Q: The target is the chemotaxis protein CheW, with this sequence: MAQALTALLAGGDDRQVISFEVAGQEFCLDVGSVRELRGFTEPTPMPDSPPYVTGVINLRGTVMPVIDLRARLGFAGLDAAARPVIVVIESGDDCAGLMVDAVCDTYTVAPEDVTPPPGFSEYSGDGLVSAVIKAGDKMIILLSADTLLPQGLAAAA

The starting minibinder is: SRYRRQIREFLRESGFSRREFRRLFRLAENPEGDRAELLRLLRRLSPKAFIMFIVIFYHYLMFENQ

A: Every structure and every change in binding discussed here is a computer prediction, not a measurement.

Q: The first design carries Leu39Phe, in the binder's third helix, where the leucine has no lasting contact with the target. What happens?

A: It scores level with the starting sequence, which remains the reference. The new ring reaches the target's Tyr123, with no evident benefit.

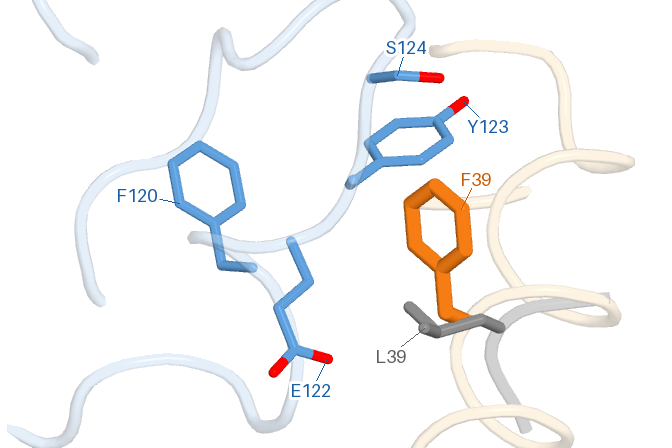
Leu39Phe near the target's Glu122 and Tyr123, with the old side chain gray, the new one orange and target residues blue. In every panel, a dashed line is a polar contact in that particular model; a bond that most other predictions lack is treated as absent in the text.

Q: What about Pro47Leu, in the fourth helix? The proline only grazes the target's Leu73, Gly125, Asp126 and Leu128.

A: This design scores far above the reference and replaces it. Leucine rests against the target's Leu73, Gly125 and Leu128, although the binder's Phe57 loses touch with target Pro118. The longer nonpolar side chain probably fills a hydrophobic patch that proline hardly reaches.

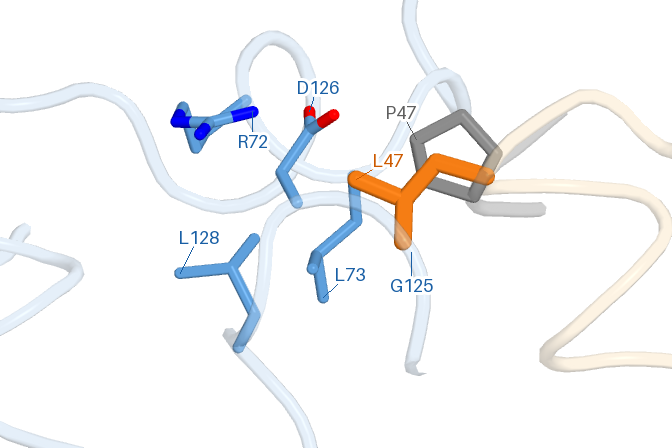
Pro47Leu with the target's Leu73, Gly125 and Leu128.

Q: Further along that helix, Tyr58 lies against the target's Thr115, Pro117, Pro118, Phe120 and Val132. How does Tyr58Met fare?

A: No real change is expected, so tyrosine stays. Methionine retains the contacts with target Thr115, Pro117 and Val132, suggesting that a flexible nonpolar chain can stand in for the ring.

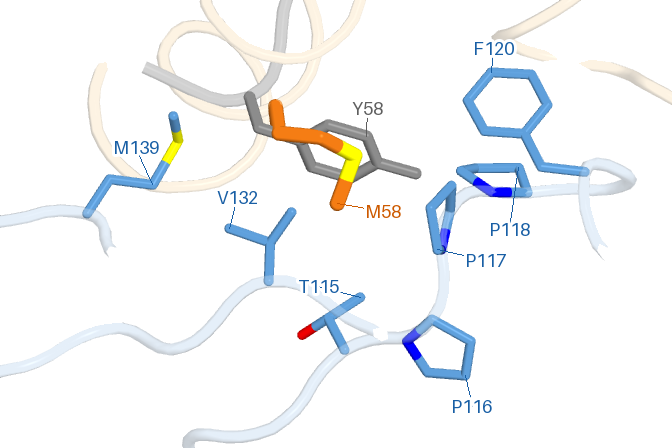
Tyr58Met with the target's Thr115, Pro117, Pro118 and Val132.

Q: Suppose Arg43Leu and Ile54Thr come together. The arginine, in the third helix, touches the target's Tyr123, and the isoleucine meets its Phe120 and Ile141.

A: The pair is expected to hurt badly. Leu43 still touches Tyr123, but Thr54 trades both hydrophobic partners for the target's Pro118. A smaller, more polar residue in that greasy site is the likelier cause, though the two effects are not separated.

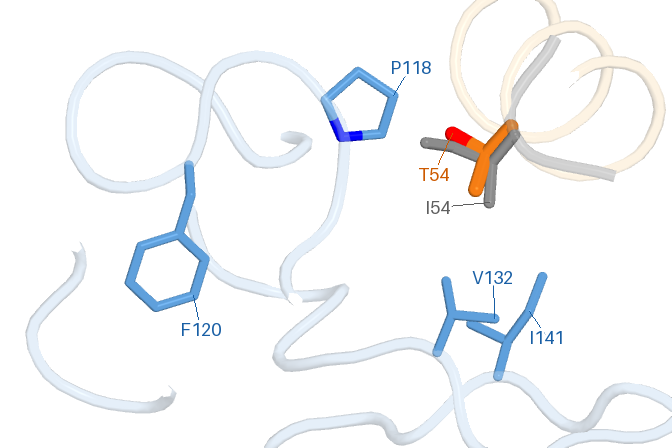
Ile54Thr with the target's Pro118, Phe120 and Ile141.

Q: And Tyr58Arg, replacing the ring that sits among the target's prolines, Phe120 and Val132?

A: That scores far below the reference. No reliable bound arrangement emerges, so there are no new contacts to describe. Since methionine is tolerated, the trouble is plausibly a charge on a largely nonpolar surface.

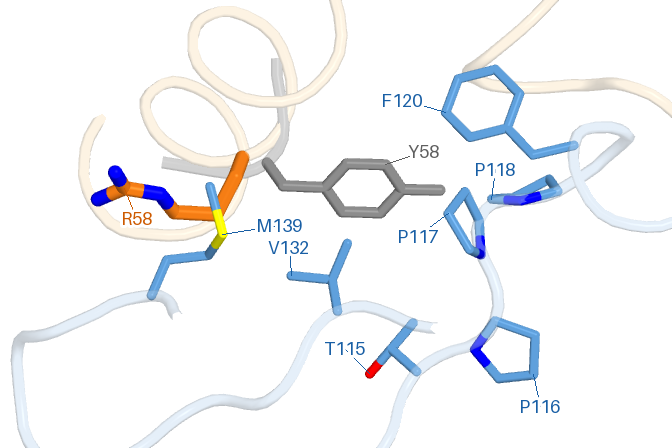
Tyr58Arg with the target's Pro117, Pro118, Phe120 and Val132.

Q: Another design combines Leu38Arg and Leu45Tyr. Leu38, in the third helix, has no stable target contact, while Leu45, in the following loop, forms a backbone hydrogen bond to the target's Tyr123.

A: Together they are expected to hurt severely. The binder's placement is too uncertain for contacts to explain why, and neither substitution can be singled out.

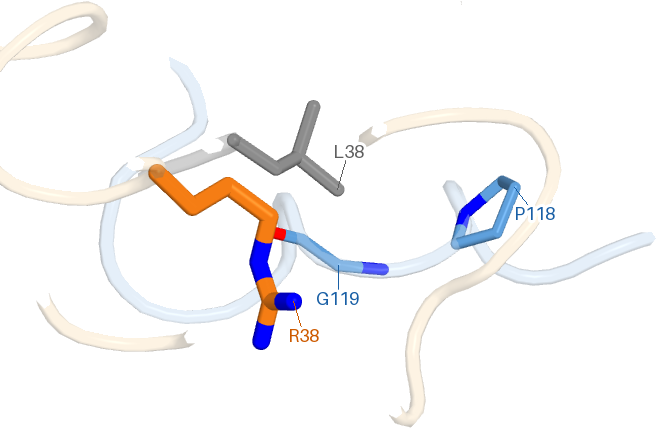
Leu38Arg near the target's Pro118 and Gly119.

Q: Val55, in the fourth helix, touches the target's Gln25 and Met139. What does Val55Leu do?

A: It scores below the reference. Leucine keeps both partners and adds the target's Ile141, but the binder's Ile54 loses that same residue. The larger side chain may crowd its neighbour out.

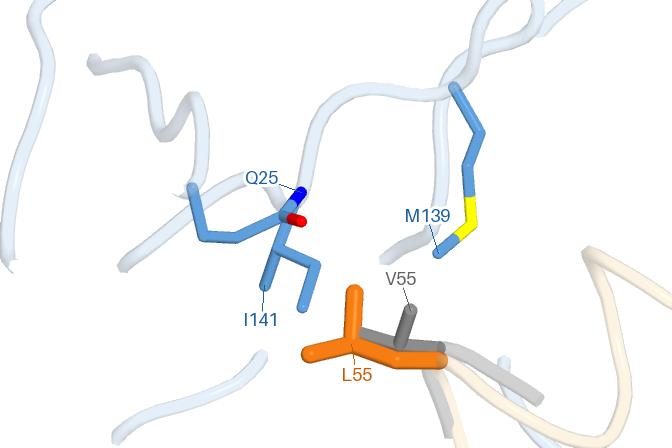
Val55Leu with the target's Gln25, Met139 and Ile141.

Q: How about Arg43Ala with Ser46His? The arginine leans on the target's Tyr123, which the loop serine only brushes.

A: The design scores about even with the reference and is not kept. Ala43 still touches Tyr123, and His46 finds no consistent partner. The arginine's length and charge appear dispensable.

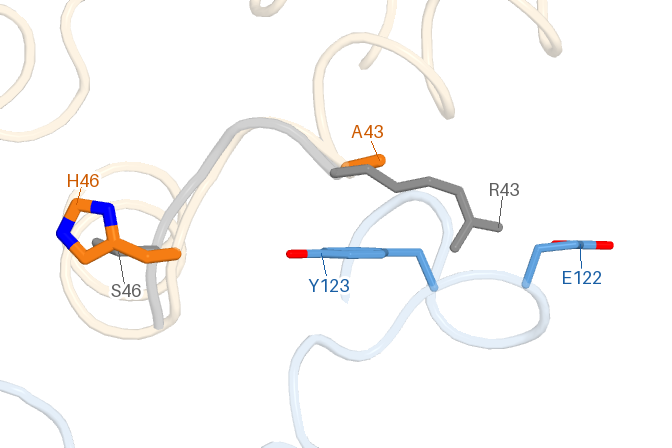
Arg43Ala and Ser46His near the target's Glu122 and Tyr123.

Q: What if Val55Leu, beside the target's Gln25 and Met139, is joined by Arg35Gln? That arginine, in the third helix, forms a salt bridge with the target's Glu122.

A: The combination is expected to hurt. Gln35 loses the bridge and only skims target Gly119, while Leu55 again reaches target Ile141. Val55Leu alone gives a comparable setback, so this says little about the bridge's value.

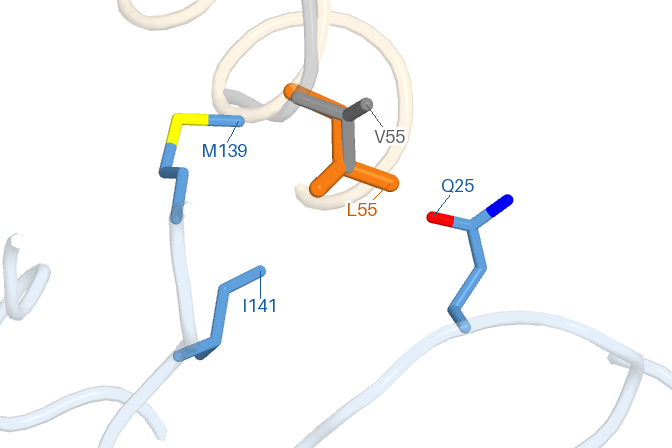
Val55Leu, in the design with Arg35Gln, beside the target's Gln25, Met139 and Ile141.

Q: Leu42, also in the third helix, contacts the target's Phe120 and Tyr123. What comes of Leu42Val?

A: It makes no appreciable difference, and leucine stays. Valine keeps Phe120 but falls short of Tyr123, so that contact seems to contribute little.

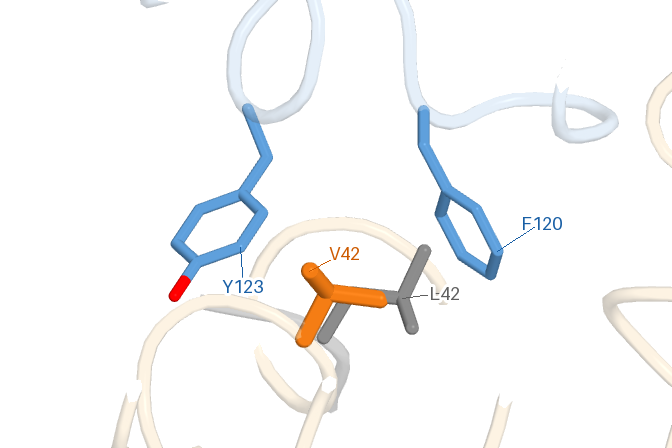
Leu42Val with the target's Phe120 and Tyr123.

Q: Near the end of the fourth helix, Phe63 lies against the target's Lys134, Asp137 and Lys138. What about Phe63Arg?

A: This one scores below the reference. Arginine settles on no partner, and the binder's Met62 loses target Val132. A ring can rest on the hydrocarbon parts of lysines, whereas a positive charge may be repelled despite the nearby aspartate.

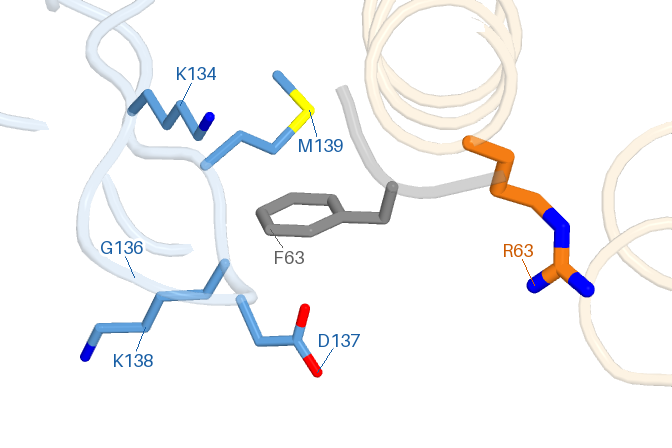
Phe63Arg with the target's Lys134, Asp137 and Lys138.

Q: And Val55Glu, where the valine meets the target's Gln25 and Met139?

A: It is expected to hurt. Glutamate touches the same residues, but the binder's Ile51 loses target Phe75. With leucine also unfavorable, the site seems to prefer a compact side chain, and partly burying a charge may add a cost.

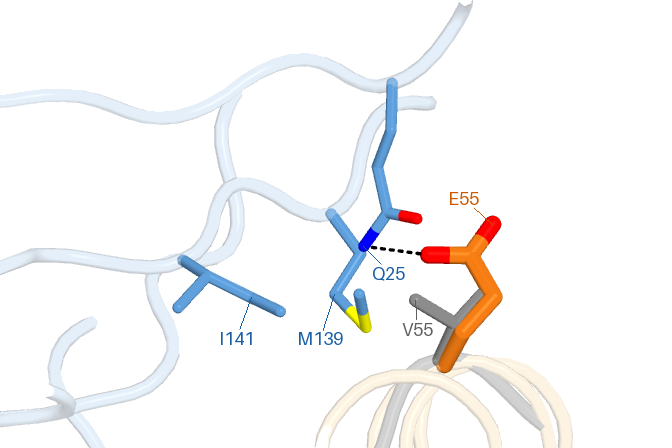
Val55Glu with the target's Gln25, Met139 and Ile141.

Q: Now take Arg43Ala with Phe50Asp. Arg43 touches the target's Tyr123, and Phe50, in the fourth helix, nestles among its Phe120, Tyr123, Ser124 and Val129.

A: The result scores far below the reference. Ala43 has no lasting contact, and Asp50 keeps only Ser124 while hydrogen bonding to the backbone of target Gly125. Binder Arg35 also loses its salt bridge. Because Arg43Ala is tolerated alongside Ser46His, replacing the ring with a small charged group is the probable cause.

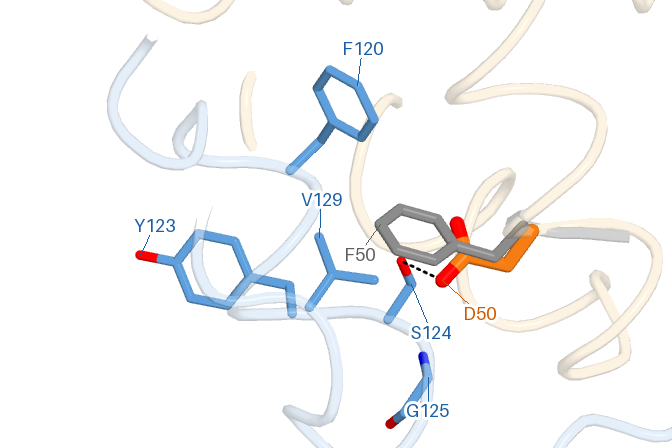
Phe50Asp with the target's Phe120, Tyr123, Ser124, Gly125 and Val129.

Q: What of Arg35Leu with Ile51Val? Arg35 pairs with the target's Glu122, and Ile51 presses on its Phe27, Leu73 and Phe75.

A: They are expected to hurt a great deal. Leu35 makes no regular contact, and Val51 retains only Phe75. The lost salt bridge, the thinner hydrophobic packing or both could be responsible.

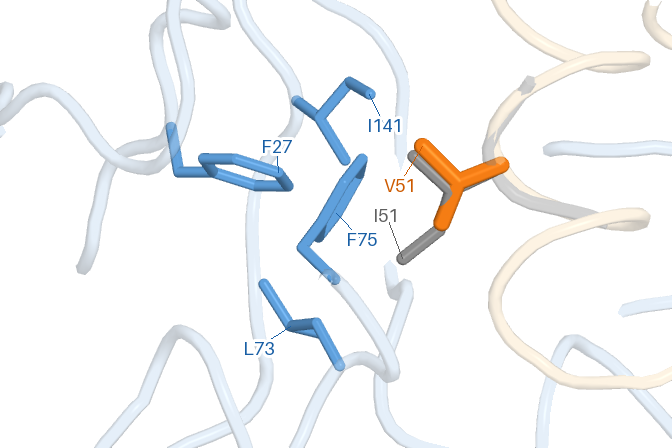
Ile51Val with the target's Phe27, Leu73 and Phe75.

Q: Consider Leu38Tyr with Met62Phe. Leu38 has no fixed partner. Met62, in the fourth helix, lies on the target's Val132, Ile133 and Lys134, with a backbone hydrogen bond to that lysine.

A: This design scores above the reference and takes its place, so both substitutions carry forward. Tyr38 touches target Gly119 and hydrogen bonds to the backbone of target Pro118. Phe62 lacks methionine's hydrogen bond but keeps its packing partners and adds target Thr115 and Met139. Either ring could help by covering more surface.

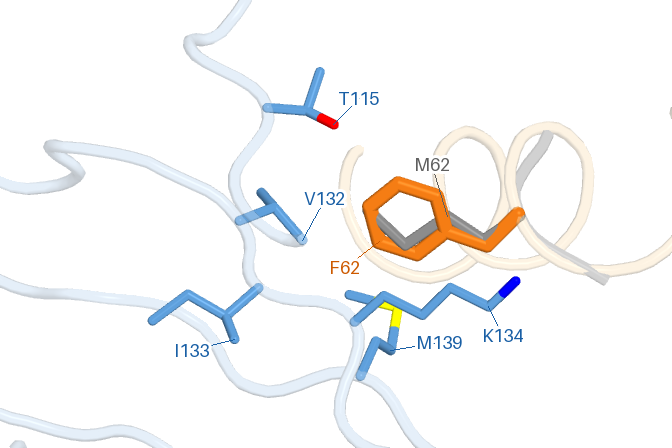
Met62Phe with the target's Thr115, Val132, Ile133, Lys134 and Met139.

Q: What happens with Phe62Ile and Phe63Leu? Phe62 spans the target's Thr115, Val132, Ile133, Lys134 and Met139, and Phe63 covers its Lys134, Asp137 and Lys138.

A: The design scores far below the reference. Ile62 holds only Met139, and Leu63 has no persistent contact. These shorter, branched side chains apparently lack the reach needed here, though their separate costs are unknown.

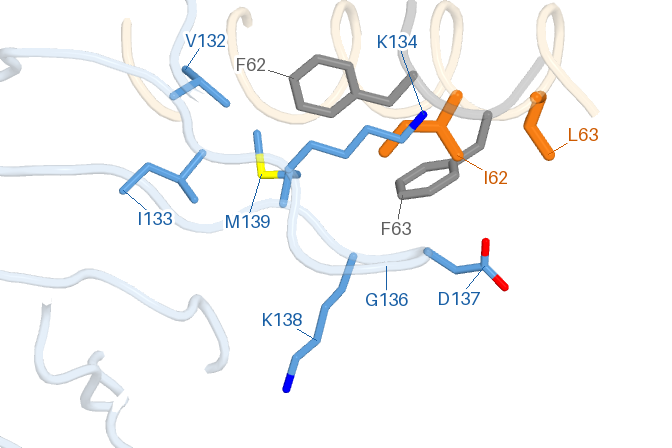
Phe62Ile and Phe63Leu with the target's Val132, Lys134, Asp137, Lys138 and Met139.

Q: And Tyr38Phe with Leu45Phe? The tyrosine touches target Gly119 and bonds to the backbone of target Pro118, while Leu45 has no steady contact in this reference.

A: That pairing is expected to hurt. Phe38 lies against the target's Pro118, Gly119 and Phe120 without the hydrogen bond, and Phe45 forms a backbone hydrogen bond to target Tyr123. The missing hydroxyl may matter, but so may a bulky ring in the loop.

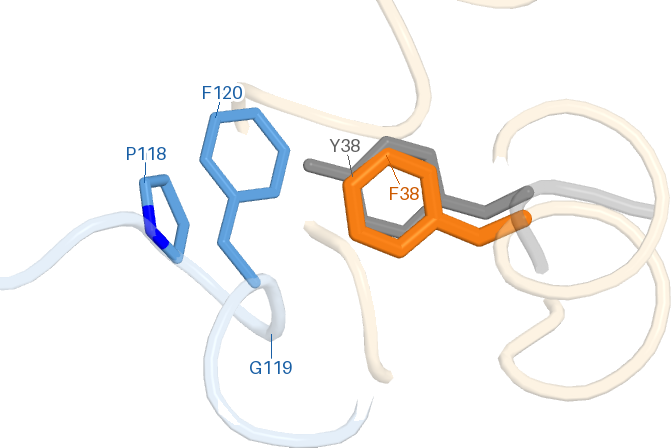
Tyr38Phe with the target's Pro118, Gly119 and Phe120.

Q: How do Phe50Tyr and His59Asn fare? Phe50 now contacts the target's Phe120 and Val129, and His59, in the same helix, just brushes its Met139.

A: They are expected to help, and this design becomes the reference. Tyr50 lies against the target's Pro118, Tyr123, Ser124, Gly125 and Val129. It also hydrogen bonds to the Pro118 backbone, which the binder's Tyr38 stops doing. Asn59 still hardly touches Met139. A ring that adds a polar anchor is the likelier explanation, but neither substitution is seen alone.

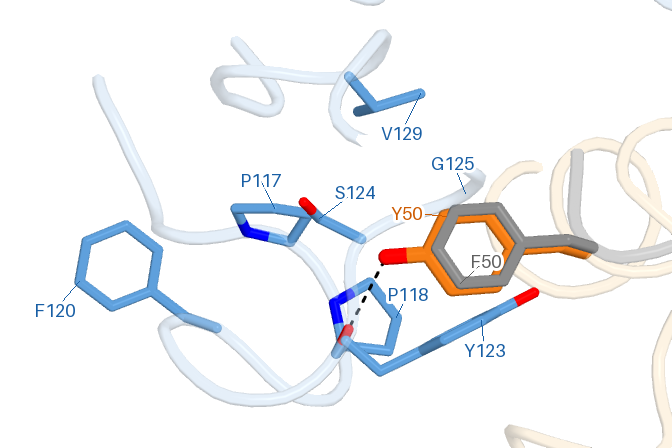
Phe50Tyr with the target's Pro118, Tyr123, Ser124, Gly125 and Val129.

Q: Which design is best overall?

A: That last one, which scores far above the start and has a confidently predicted interface. It carries Leu38Tyr, Pro47Leu, Phe50Tyr, His59Asn and Met62Phe.

Its sequence is: SRYRRQIREFLRESGFSRREFRRLFRLAENPEGDRAEYLRLLRRLSLKAYIMFIVIFYNYLFFENQ

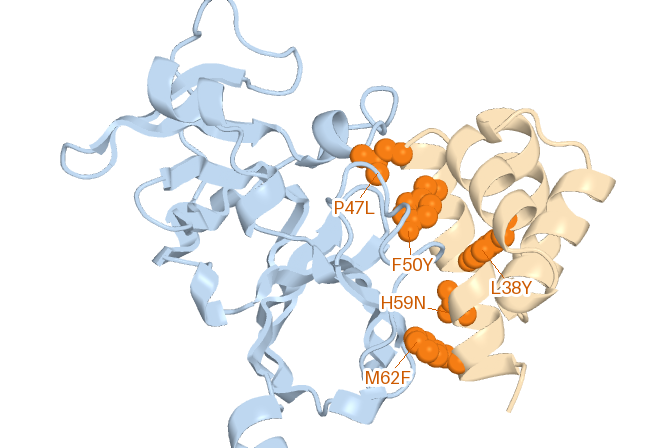
The final complex, with the target pale blue, the binder pale orange and the side chains that differ from the start as orange spheres.

Q: So what does CheW want from a binder?

A: The predictions favor a largely hydrophobic face on the binder's fourth helix. The clearest gain is leucine at 47, against the target's Leu73 and Gly125. Isoleucine appears to suit 51, by target Phe27, Leu73 and Phe75, and 54, by target Val129, Val132 and Ile141. Compact valine is preferred at 55.

An aromatic ring seems important at 50, with tyrosine able to bond to the target's backbone, while 58 accepts tyrosine or methionine. Phenylalanines at 62 and 63 cover the target's stretch from Val132 to Met139. The third helix adds support from Tyr38, finally bonded to the backbone of target Gly119, and from Arg35, paired with target Glu122, though neither contribution is isolated. Binder positions 39, 42, 43 and 46 look more forgiving.

The predictions argue against glutamate or leucine at 55 and arginine at 58 or 63. With less certainty, because these changes come in pairs, they also disfavor aspartate at 50, smaller residues at 51 and 54, branched aliphatic residues at 62 and 63, and rings at 45.